Interviewer: The target is a RimJ/RimL family protein N-acetyltransferase from Nocardioides aurantiacus: MADLDGVPWPPAPIRTPRLLLRRPAASDRDGVIELLCSEAATRYLGGPQSRADLSLTLPQGPTGRPGVFTIEANRQFVGTVSFDRRDASRPGHVRASGLEIEVSYAVLPDELGNGYGAEALAGALGWVAQVMPREPVVLCTQTANRASMRVAEQAGFLEVARFEEFDAEQWFGVRQPEGATA

The starting design is a 71-residue minibinder: MDEFEKEILELAKKYYKKNPFAAFLLLFRLLEKLEKDKELREIAKRIRDEVYRFFKKHIPPAPMMVFAFFF

Here is the predicted structure of the unmutated complex.
């Protein structure tokens, strides 16, 4: 994809103390469906989807879009973490041209409370800092999701805006590349 | 329009009001099929990119993360 142009894809899997961030595989399909059907996992991400609708509509396997990782713990799917470019027409930017690298993550509800989201985010940020060292990274989450805001702050994101989007107040933060002056 | 395309469009219309994301996924499945046709491939890719950009502006994050996973 042009959005992560120039980044070798797929990279070697990213290892953290308990997690492996790897390229998606067809075997992840059931875990992804479970993630999107979960009220708890999607409460602050737009709400759950119908399992029947997803089972009908989703392809059998991933395409390998650059920037998308499966989060694996103990050889099991526990969630996803992904990078994409933030669309310039949305609210929330740290430069006039937009298109900042944006990170998102979601973890299965049975895996919540283990710190996997924070650990995955830190690992993914370490990787993106190596492959795109001059790019800021942005993260957007609902202000109602206090755990996600705390995870973002612990990962080095500083709040730069709040705004309404998707019928909820959003927290928007940036993690500047090392050595950034402005 | 073949019977597959008609079935996809009817299913998308059925779910649009109930679940716009599912309707979106069905449209992308149709576009993937059209990309296999040498004469339609480039037009289908351009339409896919336009639909993707539209949904990045309008679809909440969880559905969009799944879209990025599969498409």

Where do they meet?

Designer: The binder's fourth helix lies against a hydrophobic patch including target Val32, Leu36 and Val68. Its first two helices meet target Asp53 through Pro59, and its third faces target Arg65, Asp84 and Asp87. All structures and binding outcomes here are computed, not measured.

Interviewer: What does Y15W/K57R do?

Designer: Predicted binding is about the same, so the start remains the reference, the design to beat. Binder Arg57 adds a salt bridge to target Asp87, but Trp15 gives up tyrosine's hydrogen bond to target Asp53. These may offset each other.

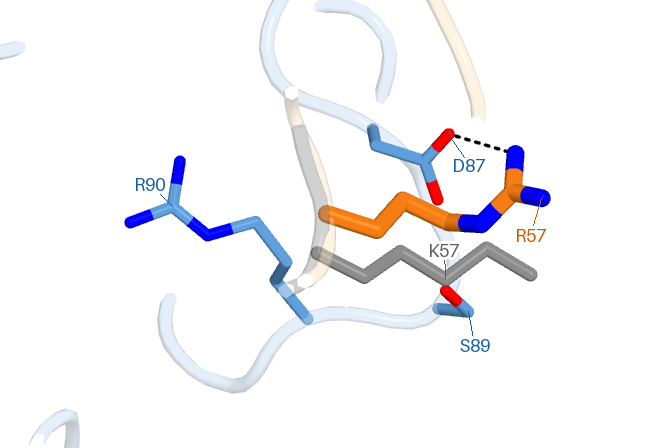
K57R near target Asp87, Ser89 and Arg90, with the old side chain gray, the new one orange and target residues blue. These views use one predicted model apiece and draw its polar contacts as dashes; some don't hold up in repeat predictions, and the text doesn't count them.

Interviewer: And P63L/F69I, in the fourth helix?

Designer: This variant is a comparable predicted binder and is set aside. Binder Leu63 settles against target Gln49. The smaller Ile69 keeps target Pro24, Val32 and Val68, exchanging Asp28 and Pro62 for Thr80.

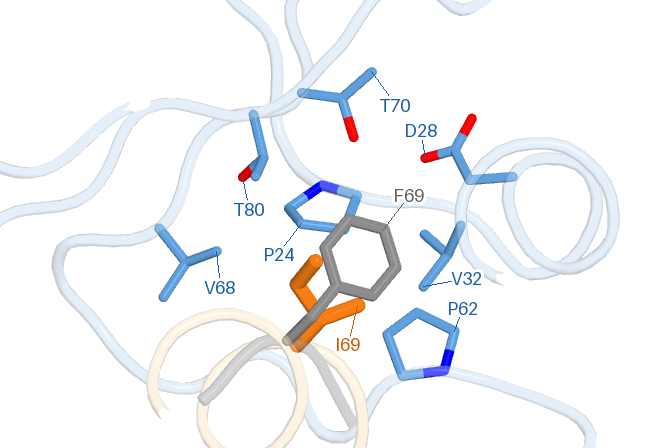
F69I among target Pro24, Val32, Val68 and Thr80.

Interviewer: What about Y52H, in the third helix?

Designer: It is neither a better nor a poorer predicted binder, so the reference stands. Histidine loses the tyrosine's contact with target Arg65 and hydrogen bond to Asp84, suggesting that these contribute little.

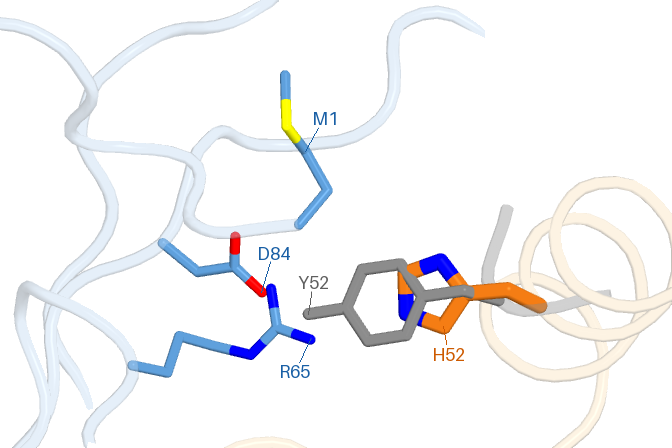
Y52H beside target Arg65 and Asp84.

Interviewer: How does F70Y fare?

Designer: It is a better predicted binder and becomes the reference. The ring leaves target Arg29 and Val32, keeps Leu58, Pro59 and Gly61, and adds Pro62. Binder Phe69 also gains a backbone hydrogen bond to target Thr63. The new hydroxyl has no evident partner, so the benefit may lie in a closer fit along this loop.

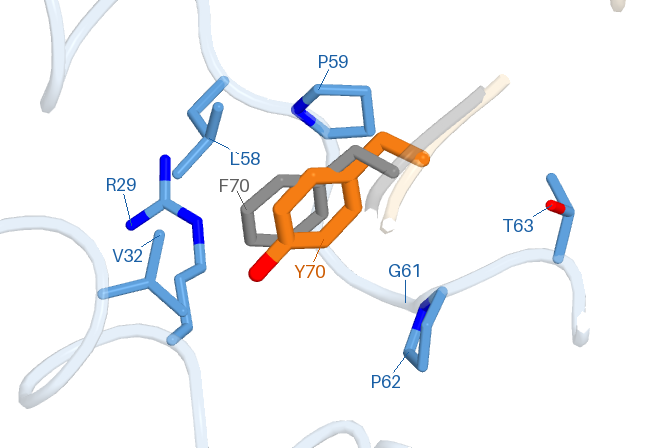
F70Y beside target Leu58, Pro59, Gly61 and Pro62.

Interviewer: What comes of Y52F/Y70D/F71I?

Designer: A far poorer predicted binder, which is dropped. Its placement is too uncertain to read contacts from. Aspartate puts a charge where the binder's ring lay against target leucine and prolines, a plausible cost, though the other substitutions may contribute.

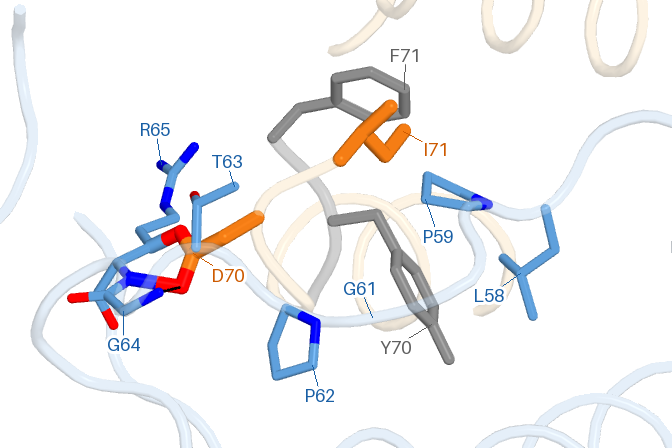
Y70D/F71I along the target loop from Leu58 to Arg65.

Interviewer: And F21W/Y52R/R53Q?

Designer: The variant is a much poorer predicted binder, leaving the reference unchanged. Binder Trp21 keeps target Gln49 and Leu54, and position 53 still only grazes target Asp87. Binder Arg52 forms a salt bridge with target Asp84 but sits near the positive Arg65. Repulsion may matter, as may the second helix losing contacts with target Thr57 and Leu58.

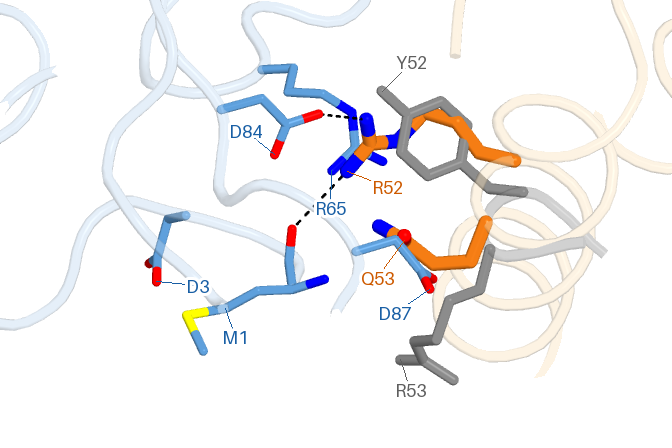
Y52R/R53Q near target Arg65, Asp84 and Asp87.

Interviewer: What happens with F69I/F71L, at the binder's tail?

Designer: That gives a better predicted binder, the new reference. Binder Ile69 moves from the patch around target Val32 and Val68 to Pro62, keeping its backbone bond to Thr63. Binder Leu71 trades contact with target Pro59 for a backbone hydrogen bond to Arg65, while binder Glu32 bonds to the backbone of target Gln60 and Gly61. Smaller side chains may let the tail follow this loop, but neither substitution is isolated.

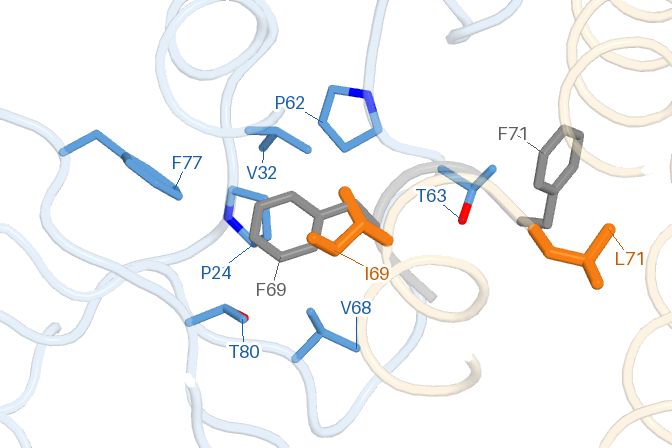
F69I/F71L near target Val32, Pro62, Thr63 and Val68.

Interviewer: How about F21H/V66I?

Designer: This is a better predicted binder and takes over as the reference. In the second helix, binder Phe21 rested on target Leu36 and Gln49, whereas histidine hydrogen-bonds to the backbone of target Leu45. Binder Ile66 touches target Leu36, as valine did. Binder Lys18 also gains a salt bridge to target Asp53, and binder Asn19 a bond to target Gly46. A polar ring may suit this exposed backbone, though the pair shares the credit.

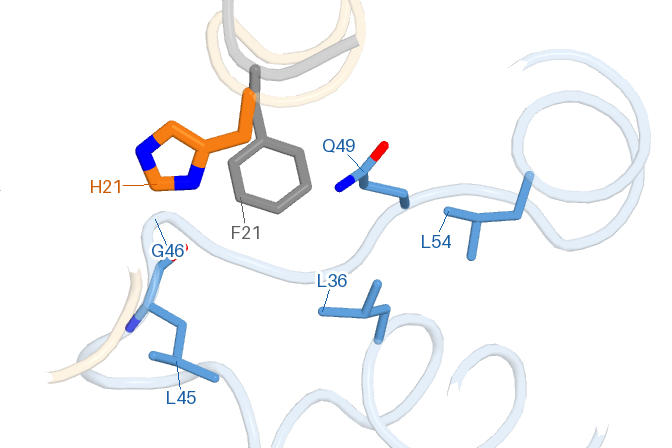
F21H near target Leu36, Leu45, Gly46 and Gln49.

Interviewer: What does I59V/P61S give?

Designer: A far poorer predicted binder, not carried forward. Both original residues, around the start of the fourth helix, brushed target Arg90 and Phe166. Now binder Val59 has no lasting contact, Ser61 shifts toward target Tyr44 through Gly46, and the salt bridge to target Asp53 disappears. The binder seems to sit differently, for reasons the contacts leave unclear.

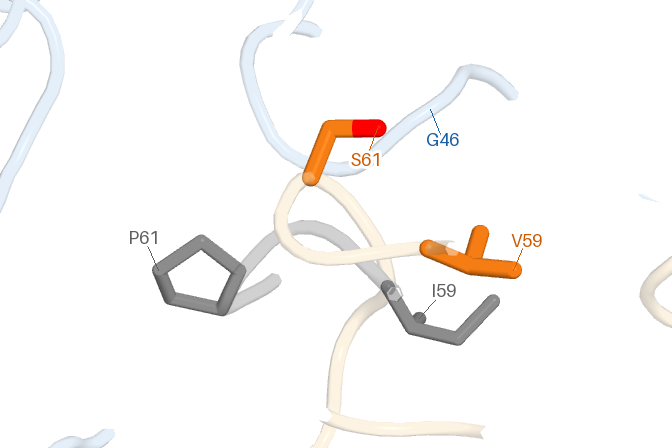
I59V/P61S near target Gly46, with the old binder overlaid on the new pose.

Interviewer: And Y52H/M65G?

Designer: The pair makes a poorer predicted binder, so the reference holds. Binder His52 retains target Arg65 and Asp84. Binder Met65 lay across target Thr80, Ser104, Tyr105 and Ala106, while glycine offers only a backbone bond to target Ser82. The missing side chain is the likelier cause.

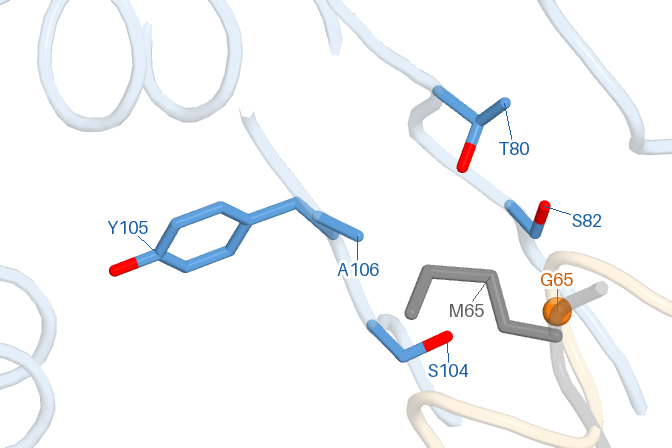
M65G facing target Thr80, Ser82, Ser104, Tyr105 and Ala106.

Interviewer: What about L26F/R29Y/A62V?

Designer: It is a much poorer predicted binder and is discarded. Binder Phe26 loses target Thr57, Tyr29 lacks arginine's hydrogen bond to the backbone of target Leu56, and Val62 leaves target Leu45. Bulkier shapes may displace the helices, although no single substitution can be blamed.

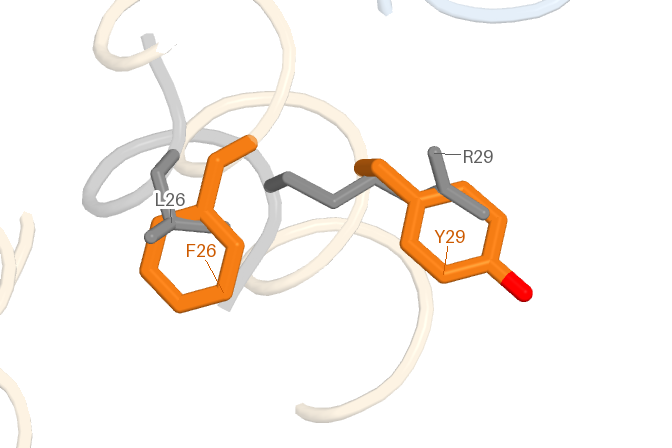
L26F/R29Y with the old binder overlaid on the new pose and no target residue close enough to draw.

Interviewer: What does D49E do in the third helix?

Designer: It yields an equivalent predicted binder, and the reference stays. Either acid forms the salt bridge with target Arg65, so the extra length appears unimportant.

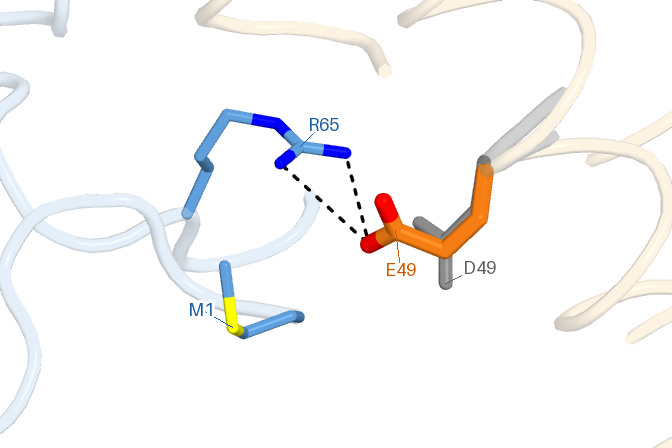
D49E beside target Arg65.

Interviewer: And M65G alone?

Designer: It is a poorer predicted binder and is not kept. Glycine gives up methionine's hold on target Thr80 and Ser104 through Ala106, merely skimming Val68 and Ser82. This isolates the cost, which probably reflects an unfilled space against the strands, perhaps with a looser helix.

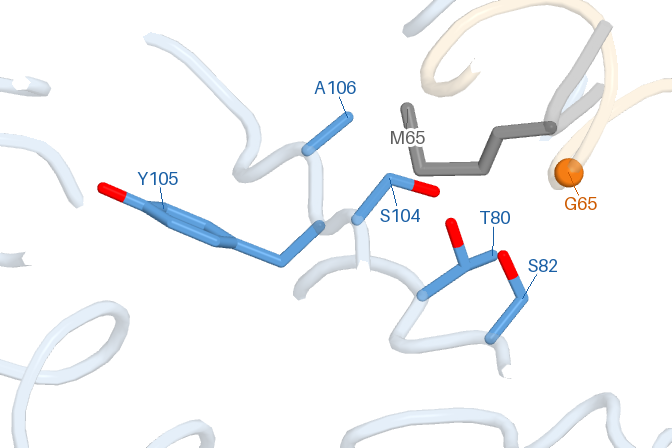
M65G opposite target Thr80, Ser104, Tyr105 and Ala106.

Interviewer: How does D49E/P61S/A62G fare?

Designer: This variant is a better predicted binder and becomes the reference. Binder Glu49 keeps the bridge to target Arg65. Binder Ser61 hydrogen-bonds to target Arg90 and Glu102, which proline only brushed, while Gly62 eases away from target Leu45. Binder His21 loses its bond there too. Since serine fared badly alongside I59V, its value seems to depend on its neighbours, and glycine may give it room to reach these partners.

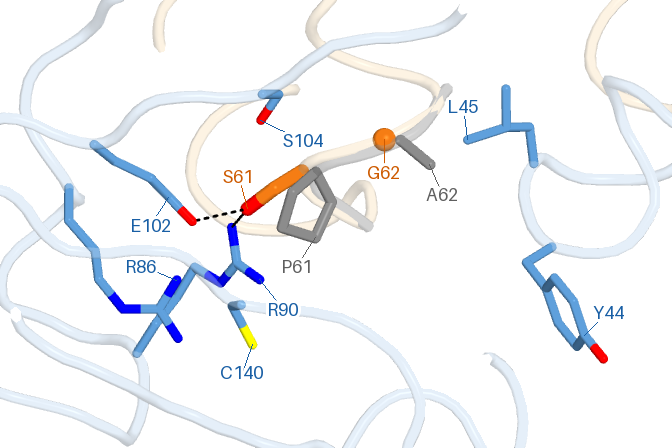
P61S/A62G near target Leu45, Arg90 and Glu102.

Interviewer: What about H21F/K45F/P63L?

Designer: The result is a far poorer predicted binder, so it is left behind. Binder Phe21 lies against target Leu36, Gln49 and Leu54, Phe45 is as detached as lysine was, and Leu63 loosens proline's contact with target Leu45. The first helix loses target Asp53 and Thr57. Earlier designs tolerated both Phe21 and Leu63, so the combination or its surroundings may be responsible.

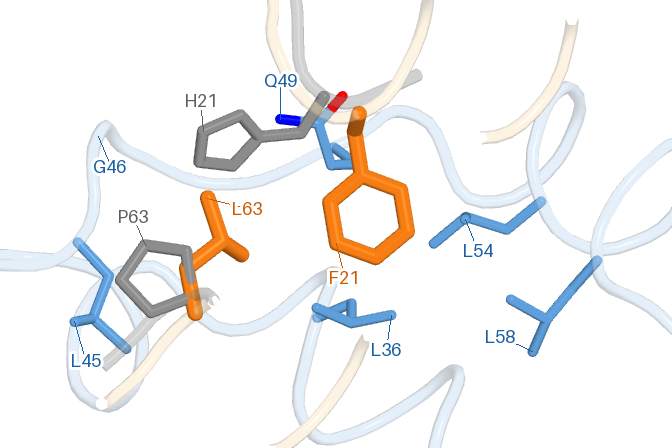
H21F/P63L near target Leu36, Leu45, Gln49 and Leu54.

Interviewer: And Y52H/I59V?

Designer: It is a similar predicted binder, and the reference is retained. Binder His52 keeps target Arg65 but loses the bond to Asp84. Binder Val59 grazes target Arg90 and Phe166, like isoleucine, so valine is not harmful in every setting.

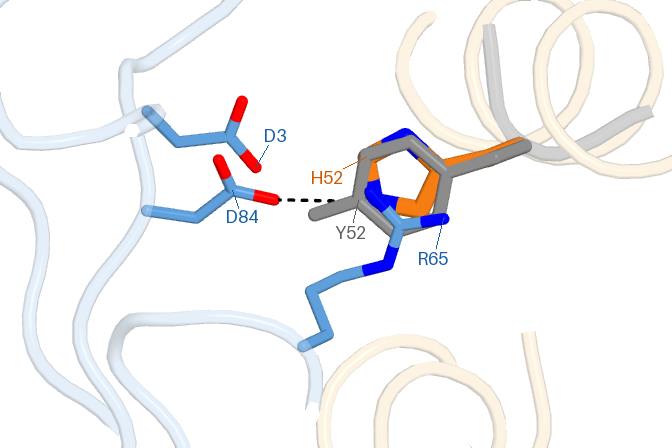
Y52H near target Arg65 and Asp84.

Interviewer: Which design comes out best overall?

Designer: The one carrying F21H/D49E/P61S/A62G/V66I/F69I/F70Y/F71L, a far better predicted binder than the start, with a confidently modelled interface: MDEFEKEILELAKKYYKKNPHAAFLLLFRLLEKLEKDKELREIAKRIREEVYRFFKKHIPSGPMMIFAIYL

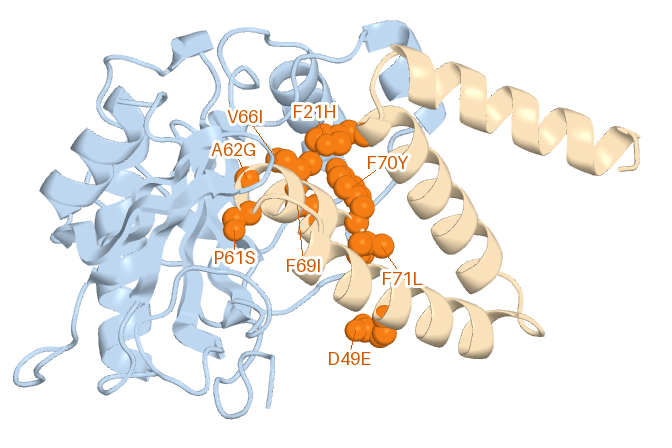
The final complex, with the target pale blue, the binder pale orange and side chains that differ from the start as orange spheres.

Interviewer: So what does this target want from a binder?

Designer: The predictions favor a hydrophobic fourth helix, with binder Met65 covering the target's strands, Ile66 on target Leu36 and Tyr70 along target Leu58 through Pro62. Those two positions, 65 and 70, have the clearest support. Aliphatic residues at binder 69 and 71 work as a pair, with backbone bonds to target Thr63 and Arg65.

Around that core, they favor binder Ser61 with Gly62 near target Arg90 and Glu102, His21 in company with Ile66, and either acid at 49 facing target Arg65. Binder Tyr15, Lys18, Leu26 and Arg29 hold the target stretch from Asp53 to Pro59, while position 52 accepts tyrosine or histidine.

They argue against glycine at binder 65. Less certainly, since these come in combinations, they disfavor aspartate at 70, arginine at 52, and aromatic rings at 26 and 29.